Student: The target is the DUF1488 domain-containing protein from Stenotrophomonas, and the binder is a nanobody.
Target sequence: MTTYSAIHFNVSIETSGTDPFVARGFVHPQKSMEPLRQVFGEGATKAEAIAAARQMADLAASEMWLDPRYKRHID
Starting binder: QVQLQESGGGLVQPGGSLRLSCAASGRTTSSDAMSWFRQAPGKEREFVAVALGKSGRTFYADSVQGRFTVSRDDAKNTVYLQMNSLKPEDTAVYYCAIQDISSYSRYYEYWGQGTQVTVSA

Co-folded model of the target and the binder:
């Protein structure tokens, strides 16, 4: 599992499976590992699955940063 | 705009079974993930299960692994949750959610209103 920053959130990604490879992305507050959102990616390789999940997570984080429902987690 | 309608909740005895359905209506093209979440009184909403659109692969929370089965029918834009061997701890409002990215530029997230599942003697 790897973690990176997206906007004002952190994203943690883990992979599983082999046909296809699946990546689960967790978008969470920077101060907490408690996930606010889960996103998914799939691919023929781990790298492809991770790339798909990162794209989805980055877009989700961008929408969450602008969404009042998630504002209390950004501060 | 997509609307989600859950159904199939109710009161059941421990050890019993229920099947939840969530039908999407309105404009939708495809979805990357159809998920079930639940929220018990006084607790945070928690993940239960997901069915992925491309592979059909499923993932479950540890607390329901082996007892619950998620499936989807993309032709009907419907996700199902078969719940077997129900326990009082499964008592919650169950929500379905659909996650779509129809292009790289727009993220869509839709939630249903929830359906109550109560497991008690």
């Amino acid at each position: 599992m790897t973690t990176y920053s997206a906007i004002h959130f952190n994203v943690s990604i883990e992979t599983s499976g082999t046909d296809p490879f699946v990546a689960r992305g967790f978008v969470h507050p920077q101060k907490s590992m408690e996930p606010l959102r889960q996103v998914f990616g799939e691919g023929a390789t781990k790298a492809e699955a991770i790339a798909a999940a990162r794209q989805m997570a980055d877009l989700a984080a961008s929408e969450m940063w602008l969404d009042p429902r998630y504002k209390r987690h950004i501060d | 705009q997509v609307q989600l309608q859950e159904s199939g909740g109710g009161l059941v005895q421990p050890g019993g079974s229920l099947r939840l359905s969530c039908a999407a209506s309105g404009r939708t093209t495809s979805s990357d993930a159809m998920s079930w979440f639940r929220q018990a009184p006084g607790k945070e909403r928690e993940f239960v299960a997901v069915a992925l659109g491309k592979s059909g692969r499923t993932f479950y929370a540890d607390s329901v692994q082996g007892r619950f089965t998620v499936s989807r029918d993309d032709a009907k834009n419907t996700v199902y949750l078969q719940m077997n061997s129900l326990k009082p701890e499964d008592t919650a409002v169950y929500y379905c959610a659909i996650q779509d990215i129809s292009s790289y530029s727009r993220y869509y997230e839709y939630w249903g209103q929830g359906t109550q599942v109560t497991v008690s003697a």

Tutor: Every structure here is computed, and every verdict on binding is a prediction drawn from a modelled interface, not a measurement.

Student: Then take the first candidate, Y107D. Counting straight along the chain, Tyr107 is in the binder's CDR3, and in the starting design it packs against the target's Met56 and Leu59, on a helix. What happens when it becomes Asp?

Tutor: The candidate ranks worse, so the starting design remains the working design. The model can't settle on a placement for Asp107, so there are no new contacts to describe. A likely reason is that a small, negatively charged side chain is a poor substitute for a broad aromatic ring beside two greasy residues.

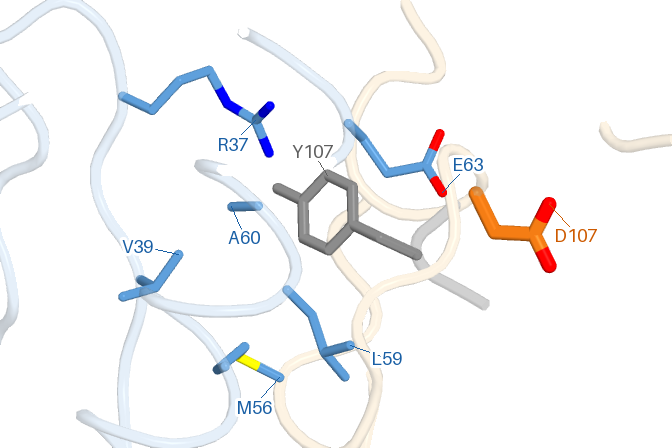
Close-up of Y107D, with the old side chain in gray, the new one in orange and the target's Arg37, Met56, Leu59 and Glu63 among the residues in blue. Dashes in these pictures mark polar contacts in a single prediction; the discussion ignores those that don't recur across predictions.

Student: Next is V50M, in CDR2. Val50 packs on the target's Phe40, which sits on a strand. Met is also hydrophobic, so does it serve as well?

Tutor: By the model, it is less likely to bind, and Val50 stays. Again no reliable position emerges for the new side chain. Since Met keeps the greasy character, the probable problem is size: it is longer than Val, and the space facing Phe40 may be tight.

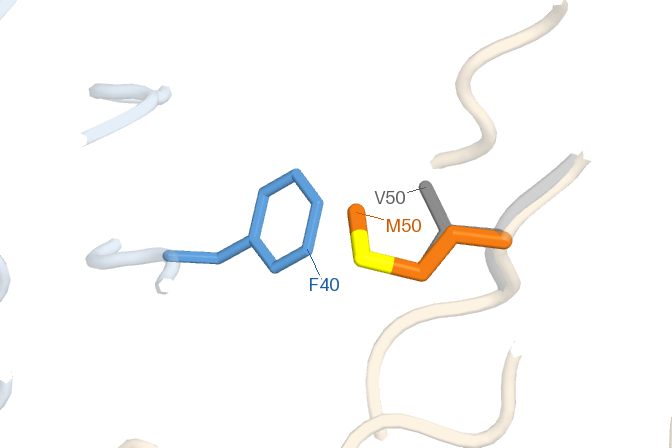
Close-up of V50M beside the target's Phe40.

Student: The third candidate is S31N, in CDR1. Ser31 has no steady contact with the target. Can a mutation there matter?

Tutor: It does in the calculation: the candidate ranks better, and S31N enters the working design. Asn31 makes no steady contact either; the changes are elsewhere in the binder. The side chain of Arg57 now hydrogen-bonds to the target's backbone at Thr18 and Pro20, and Tyr104 packs on Ala52, while the backbone of Ser55 loses its hydrogen bond to Glu42. Those gains may account for the better rank, but how residue 31 brings them about isn't clear from the contacts.

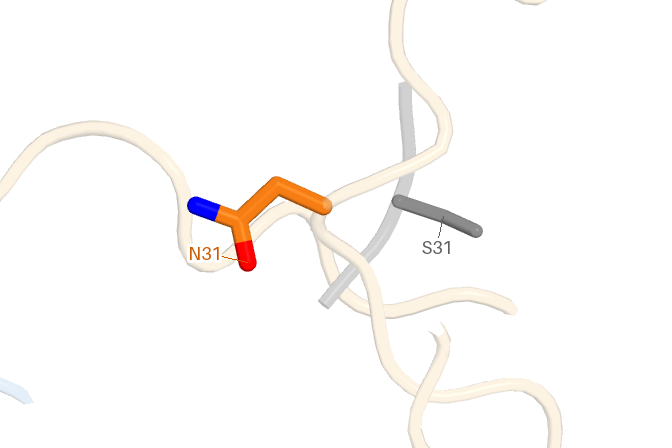
Close-up of S31N, with the old binder laid onto the new pose and no target residue close enough to be drawn.

Student: Now Y104R, in CDR3. In the working design, Tyr104 packs on the target's Ala52, Gln55 and Met56, and its backbone hydrogen-bonds to Gln55. Could Arg reach the same residues?

Tutor: Apparently not well. The calculation disfavors it, and Tyr104 is kept. The pose around Arg104 is too uncertain to read contacts from. My inference is that a positive charge gains little next to Ala52 and Met56, which offer it no partner.

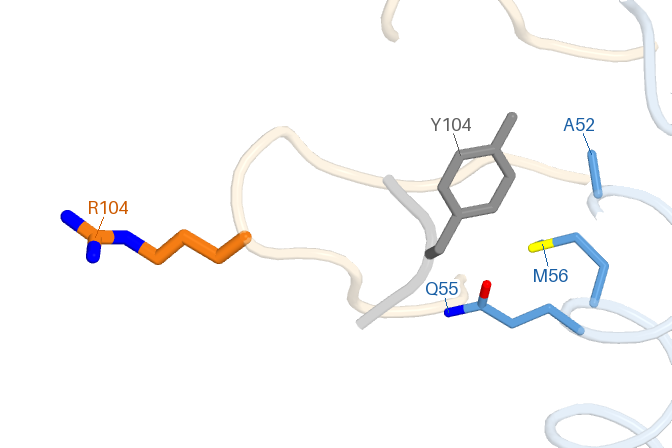
Close-up of Y104R near the target's Ala52, Gln55 and Met56.

Student: Back to position 50 with V50H. Val50 still packs on Phe40. Might an aromatic ring stack there?

Tutor: Predicted binding is much weaker, and the working design doesn't change. The model gives no dependable placement for His50. Like Met, His is bulkier than Val, so the idea of a tight space still fits; its polarity may not help either.

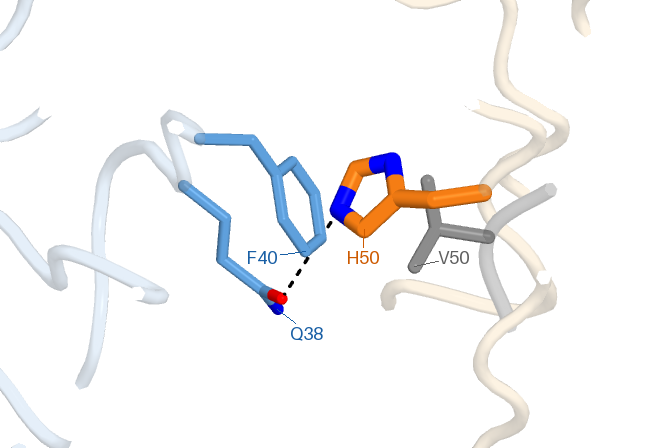
Close-up of V50H, with the target's Gln38 and Phe40.

Student: The next candidate has two mutations, F59E in CDR2 and Y107R in CDR3. Phe59 packs on the target's Val22 and Arg24. Tyr107 now covers Arg37, Met56, Leu59, Ala60 and Glu63. What does the pair do?

Tutor: It ranks far worse, and both aromatics stay. Neither new side chain has a trustworthy pose. Two rings that cover greasy surface have been exchanged for charged groups, which probably hurts, but the pair can't tell us how much each mutation contributes.

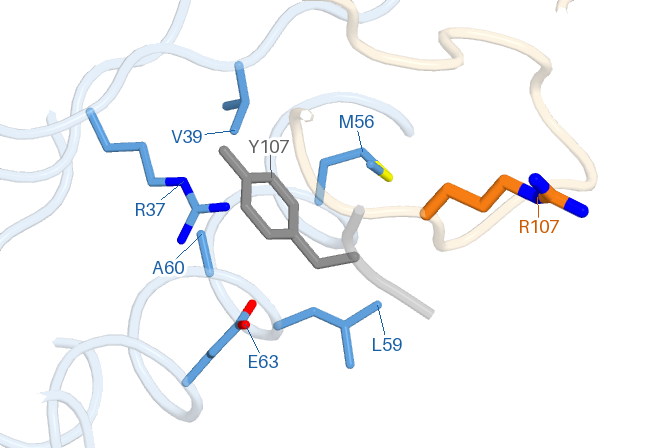
Close-up of Y107R, with the target's Arg37, Met56, Leu59, Ala60 and Glu63 among the residues drawn.

Student: Another pair, V50Y and F59T, both in CDR2. Val50 packs on Phe40, and Phe59 on Val22 and Arg24. This moves the aromatic ring from one position to the other. Is that an even trade?

Tutor: Not in the prediction: the candidate is far less likely to bind, and the working design stands. The model places neither residue with confidence. Tyr50 would be too large if the space is tight, and Thr59 has much less surface to offer than Phe, though the two effects can't be separated here.

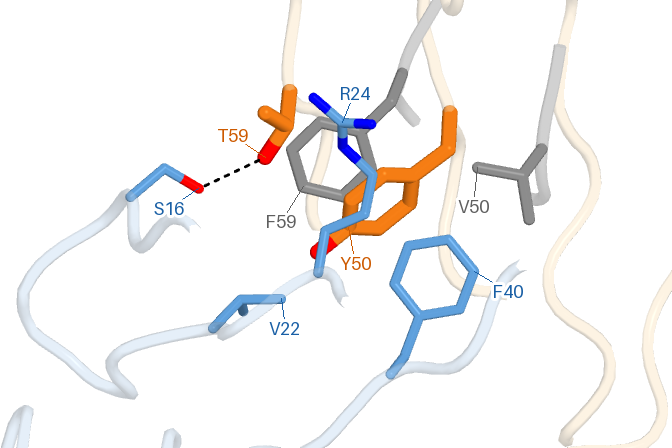
Close-up of V50Y and F59T, with the target's Ser16, Val22, Arg24 and Phe40.

Student: V50M returns, this time on the design carrying S31N. Val50 has the same contact with Phe40. Does the new background rescue Met?

Tutor: No, it ranks far worse than the working design, a larger drop than on the starting design. Met50 still has no clear pose. The earlier inference holds: extra length at this position seems unwelcome.

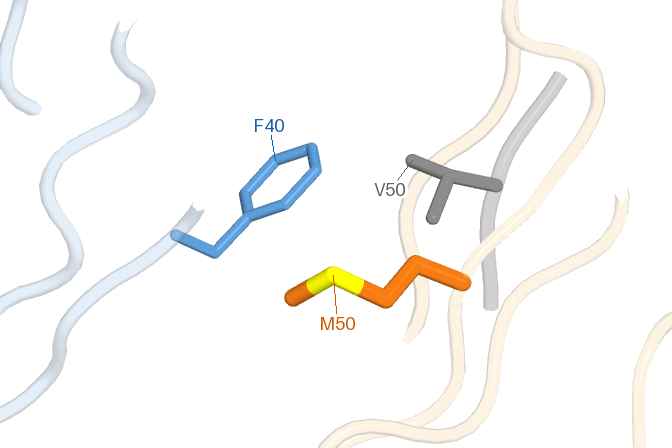
Close-up of V50M on the S31N background, beside the target's Phe40.

Student: Y104L, then. Tyr104 packs on Ala52, Gln55 and Met56, with its backbone bonded to Gln55. Leu is greasy but has no ring.

Tutor: This one comes out about even, so it isn't carried forward. Leu104 keeps the backbone hydrogen bond to Gln55 and the packing on Gln55 and Met56, losing only Ala52. Presumably a hydrophobic side chain of fair size is enough here, and the ring isn't essential.

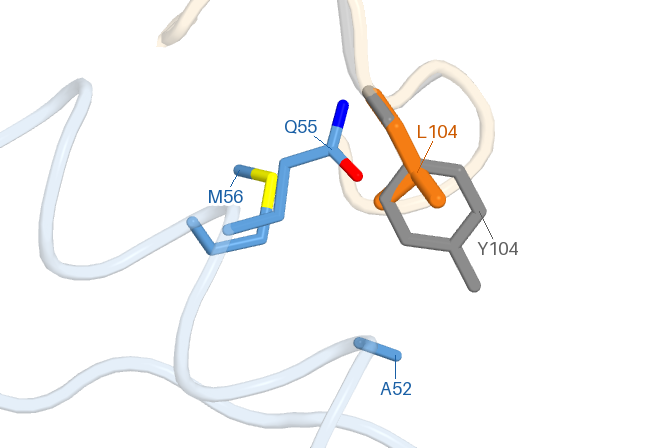
Close-up of Y104L near the target's Ala52, Gln55 and Met56.

Student: G53T is in CDR2. Gly53 has no steady contact with the target. Does adding a side chain change anything?

Tutor: The calculation favors it, and G53T joins S31N in the working design. Thr53 doesn't touch the target steadily either, but Asn31 gains a hydrogen bond to Glu42. Thr is less flexible than Gly, so it may steady the loop, though the contacts don't show that directly.

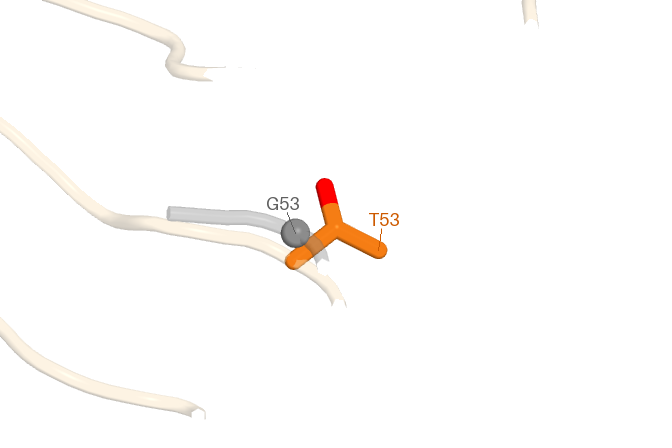
Close-up of G53T, where no target residue is close enough to be drawn.

Student: S55A comes next, also in CDR2. Ser55 packs on the target's Pro20, in a loop, and its side chain hydrogen-bonds to Glu42. Ala can't make that bond.

Tutor: Even so, the candidate ranks better, and S55A is carried forward. Ala55 still packs on Pro20, and the side-chain bond to Glu42 is gone. Perhaps a small nonpolar group suits Pro20 well enough to outweigh one lost hydrogen bond.

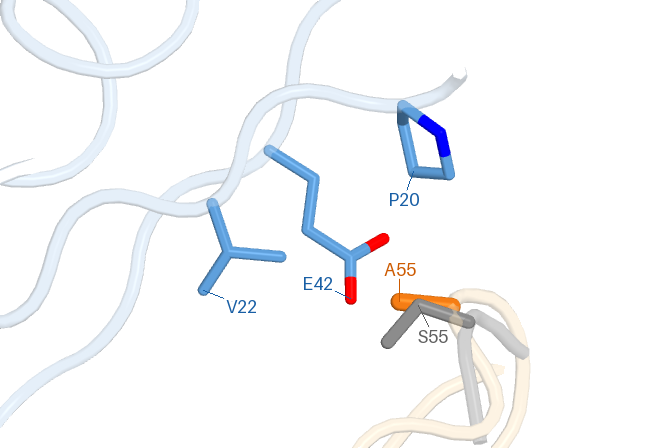
Close-up of S55A, with the target's Pro20, Val22 and Glu42.

Student: Now a gentle-looking pair: R57K in CDR2 and S103T in CDR3. Arg57 hydrogen-bonds to the backbone of Thr18 and Pro20 and packs on Val22. Ser103 only grazes Met56.

Tutor: Predicted binding is weaker, so neither mutation is kept. Yet Lys57 repeats all of Arg57's contacts, and Thr103 touches Met56 as lightly as Ser did. The contacts don't explain the drop, and the pair doesn't show which mutation causes it.

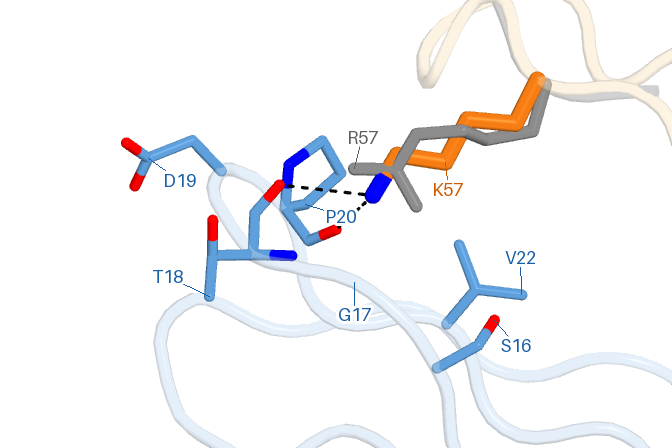
Close-up of R57K, with the target's Thr18, Pro20 and Val22 among the residues drawn.

Student: What about a big change at that CDR3 position, S103F? Ser103 has only its faint contact with Met56, so a ring might find more to hold.

Tutor: It does find more, yet the candidate ranks far worse and Ser103 stays. Phe103 packs on Glu48 and Ala51 and forms a backbone-to-backbone hydrogen bond with Glu42. But the whole pose shifts: Asn31 loses its bond to Glu42, Ala33 its packing on Phe40, and Arg57 its bond to the Pro20 backbone. Some contacts appear elsewhere, including Phe47 on Phe40. The likeliest reading is that the bulky ring forces the binder out of a better arrangement.

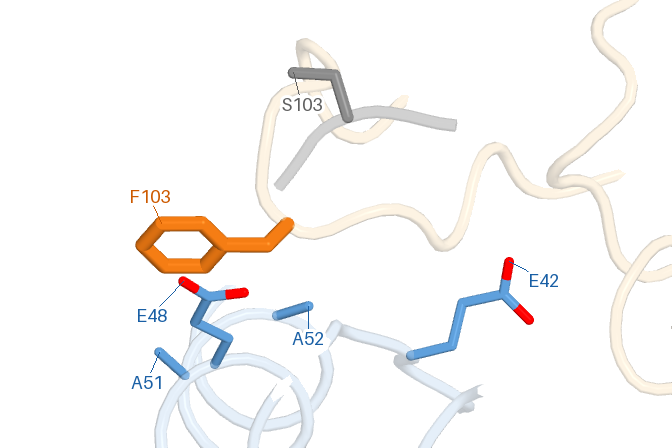
Close-up of S103F, with the old binder laid onto the new pose and the target's Glu42, Glu48, Ala51 and Ala52.

Student: I101Y, also in CDR3. Ile101 packs on Phe40, and Tyr could add a hydrogen bond.

Tutor: It adds one, to Glu42, and keeps the packing on Phe40, but the model still ranks the candidate worse. The working design is unchanged. Asn31 loses its own bond to Glu42, and Tyr104 loses its packing on Gly41 and its side-chain bond to the Glu42 backbone. The larger, polar Tyr probably displaces its neighbors, costing more than it brings.

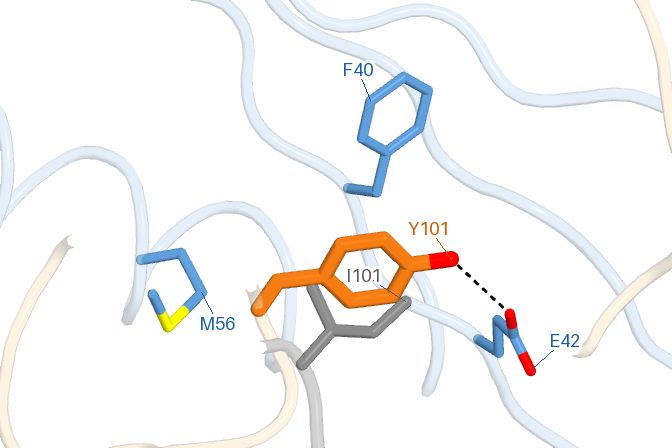
Close-up of I101Y, with the target's Phe40, Glu42 and Met56.

Student: Then I101L should be safer. It starts from the same contact with Phe40, and Leu is as greasy as Ile and about the same size.

Tutor: It is still less likely to bind, by the model, and Ile101 remains. Leu101 packs on Phe40 as before, but Gln99 loses its hydrogen bond to the Gln38 backbone and Tyr104 its packing on Gln55. With size and greasiness matched, the difference in shape may be what disturbs the loop.

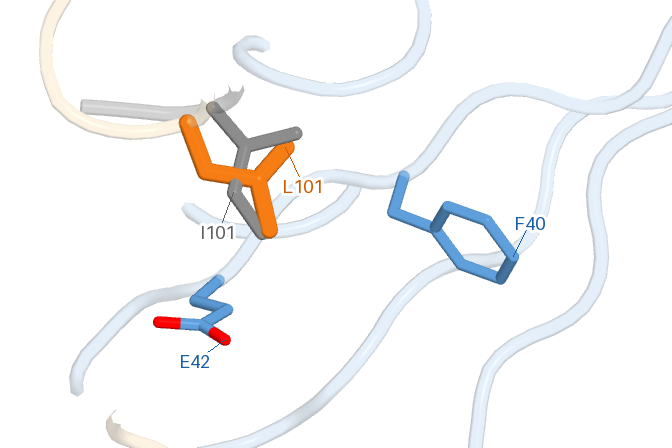
Close-up of I101L, with the target's Phe40 and Glu42.

Student: Two more CDR3 mutations together: Q99W and R106M. Gln99 hydrogen-bonds to the Gln38 backbone and packs on Val39. Arg106 lightly touches Met56 and Leu59.

Tutor: The pair is strongly disfavored, and the working design stays put. Trp99 packs on Gln38 without the old hydrogen bond, and Met106 only brushes Glu63. The pose shifts, gaining some framework contacts but losing Asn31's bond to Glu42 and a salt bridge between the binder's Glu44 and the target's Arg72. Trp's bulk could be behind the shift, but the two mutations weren't separated.

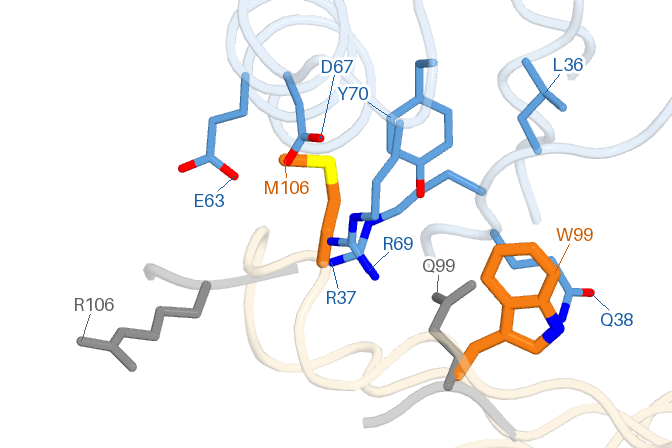
Close-up of Q99W and R106M, with the old binder laid onto the new pose and the target's Arg37, Gln38 and Glu63 among the residues drawn.

Student: One more pair: R57G in CDR2 and E109D in CDR3. Arg57 bonds to the Thr18 and Pro20 backbone and packs on Val22. Glu109 packs on Arg37 and forms a salt bridge with it. That seems a lot to put at risk.

Tutor: Yet the candidate ranks better, and both mutations are kept. Gly57 makes a backbone hydrogen bond to Glu42, while Asp109 scarcely meets Arg37. The pose shifts: Ser35 packs on Phe40, Phe37 on Gln38 and Phe47 on Arg24, while Asn31's bond to Glu42 and Glu44's salt bridge with Arg72 disappear. Possibly, losing Arg57's bulk lets the binder settle into this arrangement, but the credit belongs to the pair.

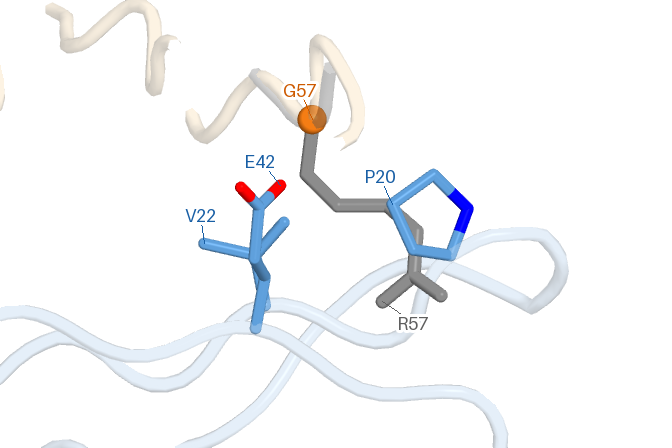
Close-up of R57G, with the old binder laid onto the new pose and the target's Pro20, Val22 and Glu42.

Student: So where does the working design end up?

Tutor: That last candidate is the best overall, with S31N, G53T, S55A, R57G and E109D. It ranks far better than the starting design, and its modelled interface is confident.
Final binder: QVQLQESGGGLVQPGGSLRLSCAASGRTTSNDAMSWFRQAPGKEREFVAVALTKAGGTFYADSVQGRFTVSRDDAKNTVYLQMNSLKPEDTAVYYCAIQDISSYSRYYDYWGQGTQVTVSA

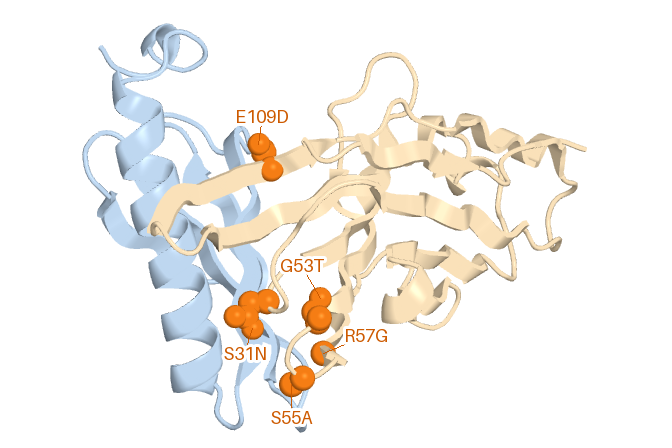
The whole final complex, with the target in pale blue, the binder in pale orange and the side chains that differ from the start as orange spheres.

Student: What does this target want from a binder, then?

Tutor: The predictions favor a greasy center around the target's Phe40. Val50 sits there, and all three larger replacements rank worse, so keep that side chain small and hydrophobic. Phe59 covers Val22 and Arg24 beside it; Glu and Thr both fail there, though only in pairs, so the case for an aromatic is suggestive.

Against the helix with Met56 and Leu59, keep Tyr107: Asp alone ranks worse, and Arg does too as part of a pair. Ile101 is best left alone, since even Leu costs something. Position 104 tolerates Leu but not Arg. At 103, avoid a large ring.

Near Pro20 and Glu42, a small Ala55 is favored, and in the final model the backbones of residues 54, 55 and 57 all hydrogen-bond to Glu42. Gly57 and Asp109 are favored only as a pair, so neither is proven alone. Asn31 and Thr53 help without steady contacts of their own when introduced, a reminder that loop residues off the interface can matter. Finally, be wary of replacing Gln99 and Arg106 together: that pair ranks far worse, and in the final model Arg106 forms a salt bridge with Glu63. More contacts, or one extra hydrogen bond, don't guarantee a better prediction if the rest of the interface has to move.